# Shaping a nanobody's interface with GroES

The target was the bacterial co-chaperonin GroES.

Target sequence: MEKTNVKPLGDNVLVEPQEAKKKTEQGIYLPDDASGETPQEGKIIAIGDSKEIKVKKGQTVIFKRYGGTDIKINDKKYIILKNEDILAIVE

Starting nanobody, numbered sequentially along its chain: QLQLVESGGGLVQAGGSMRLSCAASGFTDDDGMGWHRQAPGKQRELVAKIRGFSTYYDDSVKGRFTISRDNTKNTVYLQMNSLKVEDTAVYYCAALALEGNSLTGYWGQGTQVTVSS

This is the structural model for those sequences.
Amino acid sequence: MEKTNVKPLGDNVLVEPQEAKKKTEQGIYLPDDASGETPQEGKIIAIGDSKEIKVKKGQTVIFKRYGGTDIKINDKKYIILKNEDILAIVE
Amino acid sequence: QLQLVESGGGLVQAGGSMRLSCAASGFTDDDGMGWHRQAPGKQRELVAKIRGFSTYYDDSVKGRFTISRDNTKNTVYLQMNSLKVEDTAVYYCAALALEGNSLTGYWGQGTQVTVSS
Repeated sequence: MEKTNVKPLGDNVLVEPQEAKKKTEQGIYLPDDASGETPQEGKIIAIGDSKEIKVKKGQTVIFKRYGGTDIKINDKKYIILKNEDILAIVE
Repeated sequence: QLQLVESGGGLVQAGGSMRLSCAASGFTDDDGMGWHRQAPGKQRELVAKIRGFSTYYDDSVKGRFTISRDNTKNTVYLQMNSLKVEDTAVYYCAALALEGNSLTGYWGQGTQVTVSS
């Protein structure tokens, strides 16, 4: 049995991204300009051991769209982000 | 102890049916389970996946393949009907599990399916 285990280190977190909504669908929210980053939403899957991390597993967060590093596990996309790139928790 | 063991592969004529089984000891209903396949000289591709009551199928197999899960036997099935020569591949059982503070992807060893004309 082959396996791949991913555990974020330090101030990194592992996020399962939600597919971004279309900007032209009369969405509630448009980015600040055409050159700016569109925030993305995702679920926290795992967190590193830094005390600076205030988010918890299972929370939905908004983060910088182009922050972090994309990875695939079993052909599904995840993102490794630094804590500083997390903008908000959705409650 | 976690295990993924595929069975049920073999030789079948085009138009025929076959059921693959994946013994998935130690995995729970909340873990994502799926079938992938890899034909000679091609990249491995997702065929079907199941988590709880949600299922997904690749367009190439919709209407012909059915994924199901028997939690009492800890077994995931892939029922393959109306088989075509292009379905020939090694079929892998896969699982995606949260283990503590990490996400772990698992692959079985694979079972060969050969569809002859």

All structures and outcomes described here were predicted by computation, and none was checked by experiment.

## CDR3 and the target's N-terminal stretch

The first variant carried L96K in the binder's CDR3, where leucine had nestled against target residues I73, N74 and Y78. With this change, the modelled complex appeared less stable than that of the starting design, which remained the current lead. The lysine could not be placed reliably, but a charge probably sat poorly beside the nonpolar surfaces of I73 and Y78.

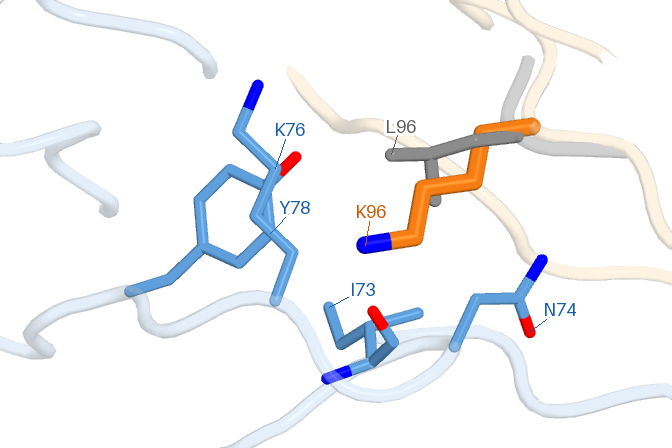
L96K laid onto the earlier pose, with the old side chain in gray, the new one in orange and target residues I73, N74, K76 and Y78 in blue. Each close-up shows one of several predicted models, with close polar atoms joined by dashes; only those that persist from model to model count as bonds in the text.

Y106D replaced a tyrosine at the end of CDR3 that lay against target M1 and K3. The prediction flagged a possible loss of affinity. No dependable pose emerged. Although aspartate might have attracted K3, it likely could not replace the broad surface of the ring.

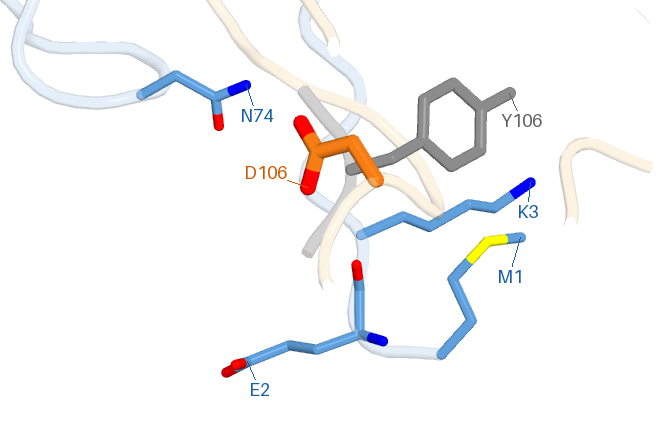
Y106D laid onto the earlier pose, beside target M1, E2, K3 and N74.

S102Y changed a CDR3 serine that hydrogen-bonded to target N5 and touched K7. Compared with the current lead, this binder showed a loss of predicted affinity. Its contacts were uncertain, though the ring may have been too bulky for the site.

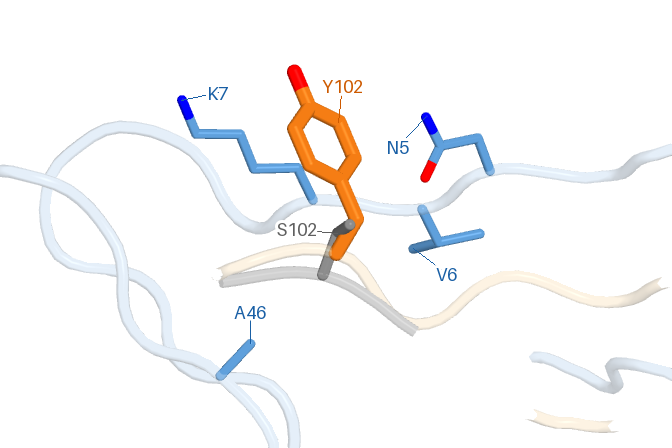
S102Y with target N5, V6, K7 and A46.

Y106R returned to the tyrosine resting on target M1 and K3. In the model, this variant seemed to bind less strongly than the current lead, and its placement was unresolved. Repulsion from K3 was possible, but since both charges had fared worse here, losing the tyrosine was the simpler explanation.

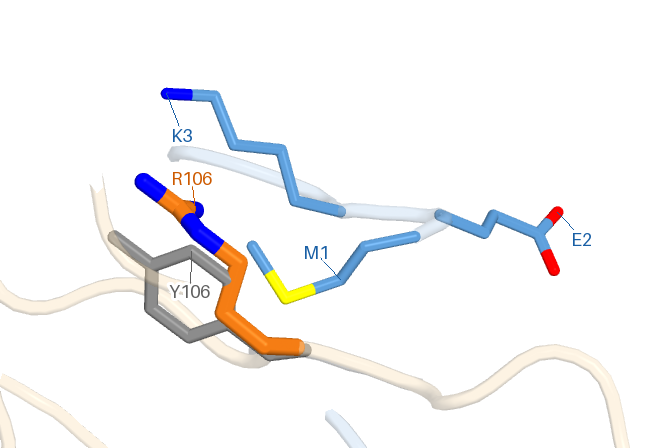
Y106R laid onto the earlier pose, beside target M1, E2 and K3.

S102V removed the serine hydroxyl that bonded to target N5, next to K7. Binding held steady, per the model, and serine was retained. Valine leaned against both N5 and K7 without the hydrogen bond. Together with the tyrosine result, this suggested that modest size mattered more here than polarity.

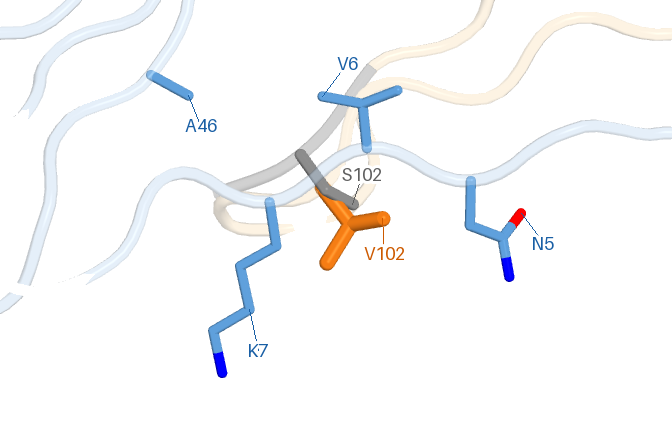
S102V with target N5, V6, K7 and A46.

T104S took a methyl group off a CDR3 threonine that touched target K3 and N5 and hydrogen-bonded to N5. Carrying it, the computed complex appeared far more stable, and the variant became the current lead. Serine kept the bond to N5 but gave up the packing, while target K3 gained a salt bridge with binder E99 and a hydrogen bond with binder Y106. The methyl may have crowded the target's N-terminal strand, so that removing it let the chains settle together.

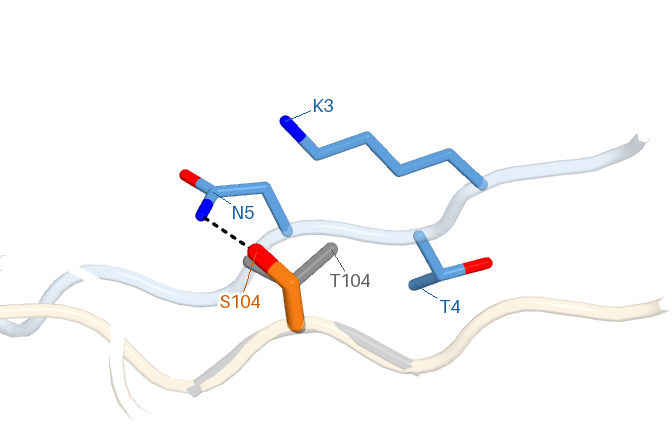
T104S with target K3, T4 and N5.

Y106H, made on this new lead, altered the tyrosine that now hydrogen-bonded to target K3 as well as covering it and M1. The change was flagged for a possible large loss of predicted affinity, and no trustworthy pose was found. A smaller, more polar ring was apparently no substitute for tyrosine.

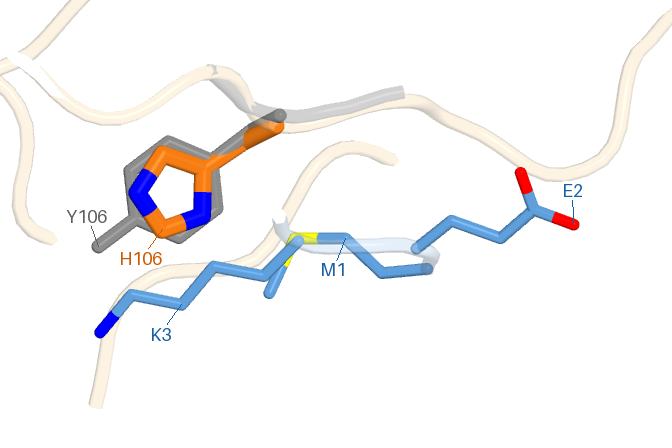
Y106H laid onto the earlier pose, beside target M1, E2 and K3.

G105H added a side chain to a CDR3 glycine whose backbone paired with that of target T4. Relative to the current lead, the binder showed a large drop in computed affinity. The new geometry was uncertain, but the close approach of the backbones plausibly left no room for histidine.

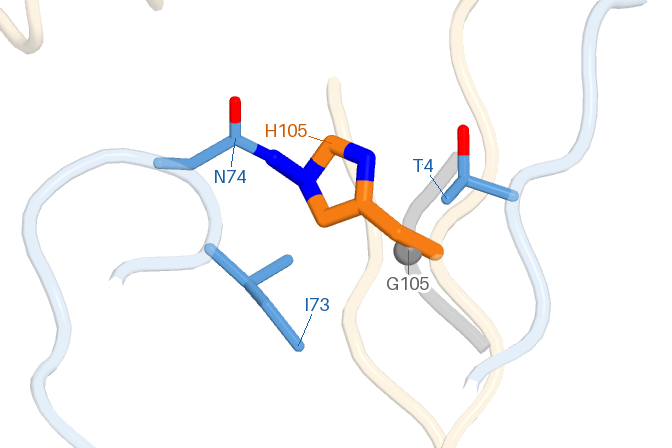
G105H with target T4, I73 and N74.

S104D put a carboxylate in place of the hydroxyl bonded to target N5. The variant seemed, by prediction, to bind far less strongly than the current lead, and it yielded no reliable contacts. Aspartate's side chain cannot donate a hydrogen bond and is costly to strip of water, either of which might have outweighed any attraction to target K3.

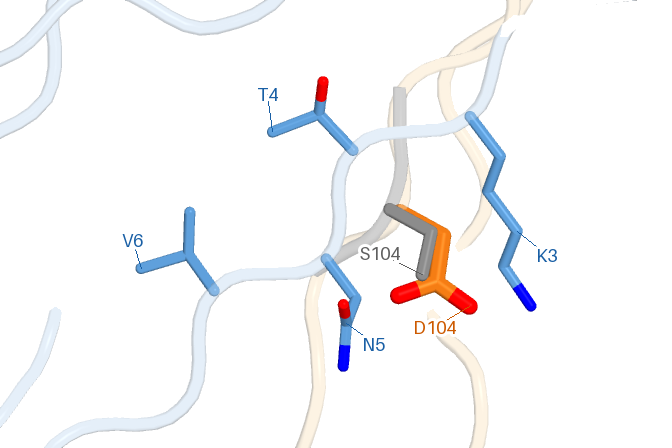
S104D with target K3, T4, N5 and V6.

## The flanks at target K43 and K76

L98E changed a CDR3 leucine that rested on target I45. Modelled binding rose, and the change was carried forward alongside T104S. Glutamate still touched I45 and also formed a salt bridge with target K43. Its methylene groups probably preserved some packing while its charged tip suited the neighbouring lysine.

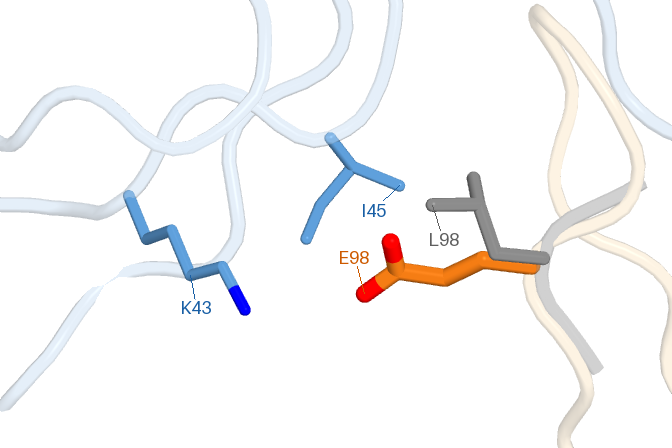
L98E with target K43 and I45.

G32E lay in CDR1, where glycine had made no lasting contact with the target. With it, the predicted complex appeared more stable than the current lead's, and this variant took over. The glutamate formed a salt bridge with target K76, while binder H36 lost its packing against target D75. The new charge pair likely more than repaid that loss.

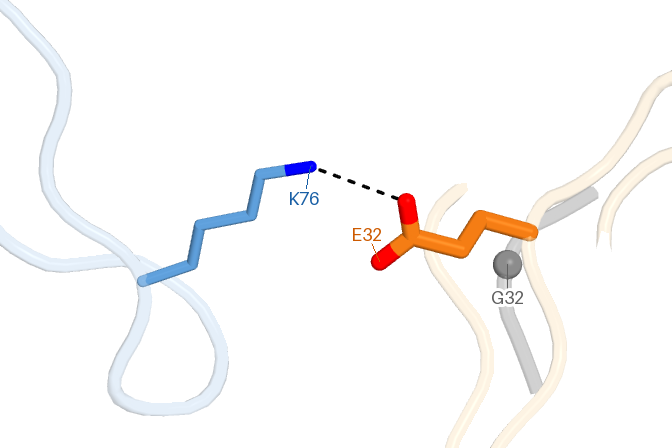
G32E with target K76.

## The middle of CDR3

S104W placed a large ring at the serine that hydrogen-bonded to target N5. The model flagged a possible loss of affinity against the current lead. Tryptophan lay across target K3 and N5 without that bond, binder E99 lost its salt bridge to K3, and binder S102 no longer touched target K7. Like the other changes here, this pointed to a preference for a very small side chain with a hydroxyl.

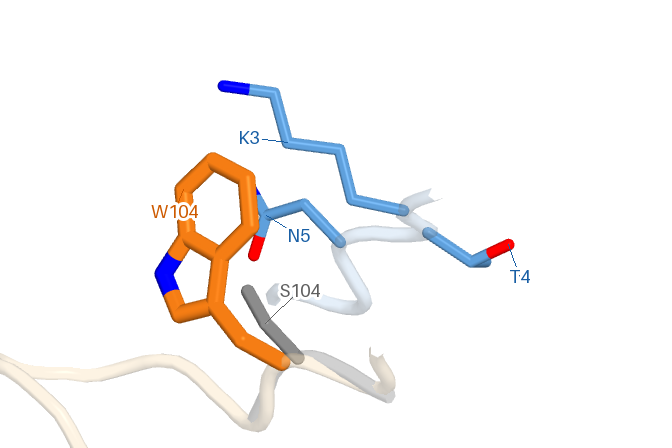
S104W with target K3, T4 and N5.

N101I replaced a CDR3 asparagine that touched target A46 and I47 and hydrogen-bonded to the I47 backbone. In comparison with the current lead, predicted affinity fell sharply. Isoleucine made none of those contacts and met target K7 instead. The amide had probably anchored this part of the loop: although the nearby side chains were nonpolar, the target's backbone called for a polar partner.

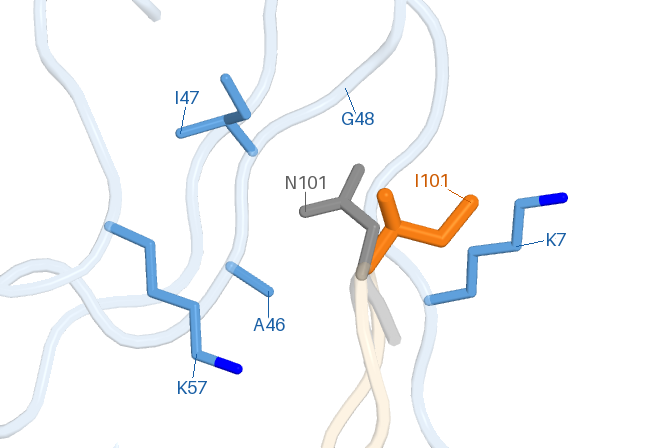
N101I with target K7, A46, I47, G48 and K57.

## The charged rim and the base of CDR3

E98V changed a CDR3 glutamate that, in the current lead, still touched target I45 but no longer showed the salt bridge to K43. The variant seemed to bind about as strongly in the model, and glutamate stayed. Valine only grazed I45, so neither the charge nor close packing looked essential. The contacts did not explain why valine matched glutamate when leucine had trailed it.

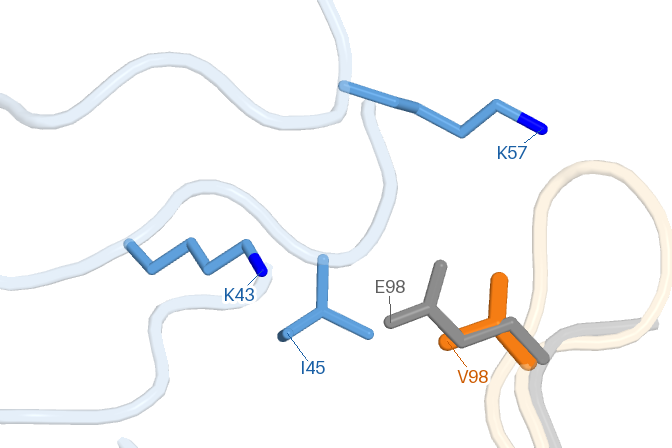
E98V with target K43, I45 and K57.

E32W exchanged the CDR1 glutamate paired with target K76 for tryptophan. Binding dropped below that of the current lead, per the model. The ring lay against K76 and hydrogen-bonded to target E16, while binder H36 gained contacts with target D75 and binder W107 with target E2. These additions apparently did not make up for the salt bridge, a reminder that a busier interface need not be a better one.

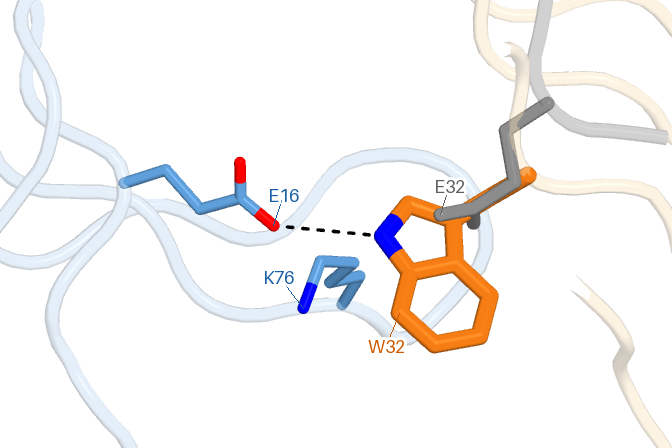
E32W with target E16 and K76.

E99S removed the CDR3 carboxylate that formed a salt bridge with target K3. Carrying it, the modelled complex appeared about as stable as the current lead's, and the change was not adopted. Serine just brushed target K57, binder E98 also came against K57, and binder N101 lost its contact with target A46 and its bond to I47. The K3 bridge thus looked dispensable and was unlikely to be the main benefit of T104S. The result also suggested that a lost hydrogen bond did not fully account for the cost of N101I.

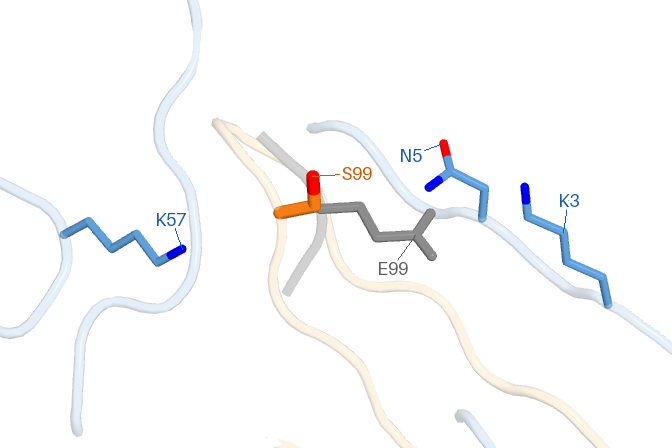
E99S with target K3, N5 and K57.

A95K lengthened an alanine at the base of CDR3 whose backbone hydrogen-bonded to target N74. The prediction flagged a possible large loss of affinity. Lysine found no consistent partner on the target, and binder L4, E99 and N101 lost their contacts with target M1, K3 and A46, respectively. Such scattered losses suggested that the long side chain had shifted the whole binder.

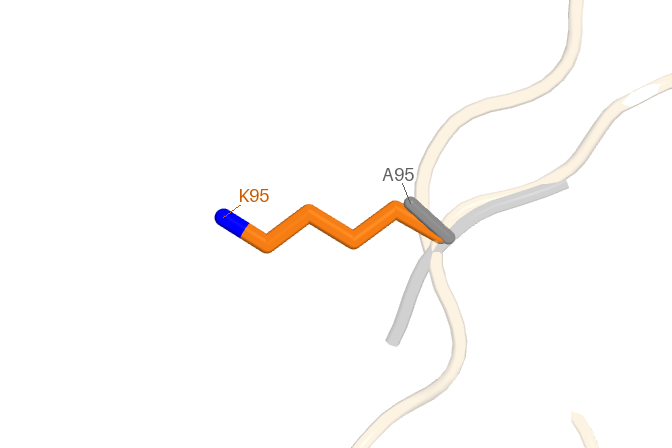
A95K, with the old binder laid onto the new pose.

## The whole interface

The best design overall carried G32E/L98E/T104S and was predicted to bind far better than the starting nanobody.

Final sequence: QLQLVESGGGLVQAGGSMRLSCAASGFTDDDEMGWHRQAPGKQRELVAKIRGFSTYYDDSVKGRFTISRDNTKNTVYLQMNSLKVEDTAVYYCAALAEEGNSLSGYWGQGTQVTVSS

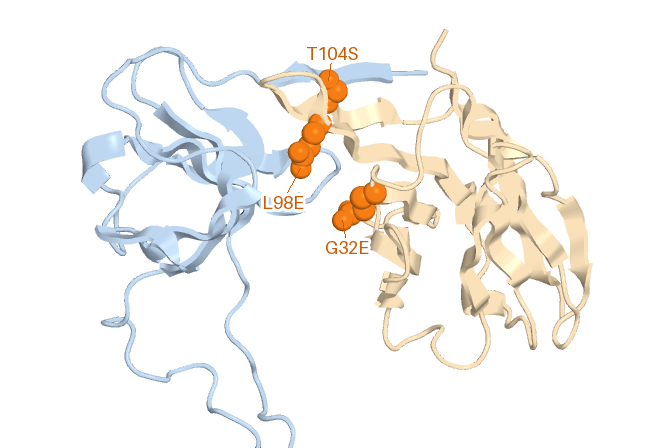
The final complex, with the target in pale blue, the binder in pale orange and the side chains changed by G32E/L98E/T104S as orange spheres.

The predictions favored a binder that ran alongside the target's N-terminal stretch, with the backbones of binder L103, G105 and W107 bonded to those of target V6, T4 and E2. Nonpolar packing supported this pairing: binder L96 met target I73, and binder L103, which was never varied, sat among target L14, I45, I73 and Y78.

Within CDR3, the preferred side chains were often small: alanine at 95, serine or valine at 102, serine at 104 and glycine at 105. The predictions also favored leucine at 96, asparagine at 101 and tyrosine at 106. At the rim, they preferred glutamate at binder position 32, facing target K76, whereas 98 accepted glutamate or valine and 99 glutamate or serine.

The changes to avoid, by these predictions, were added bulk at 95, 102, 104 or 105, lysine at 96, aspartate at 104, isoleucine at 101, a charged residue or histidine at 106, and trading the salt bridge at 32 for a large ring.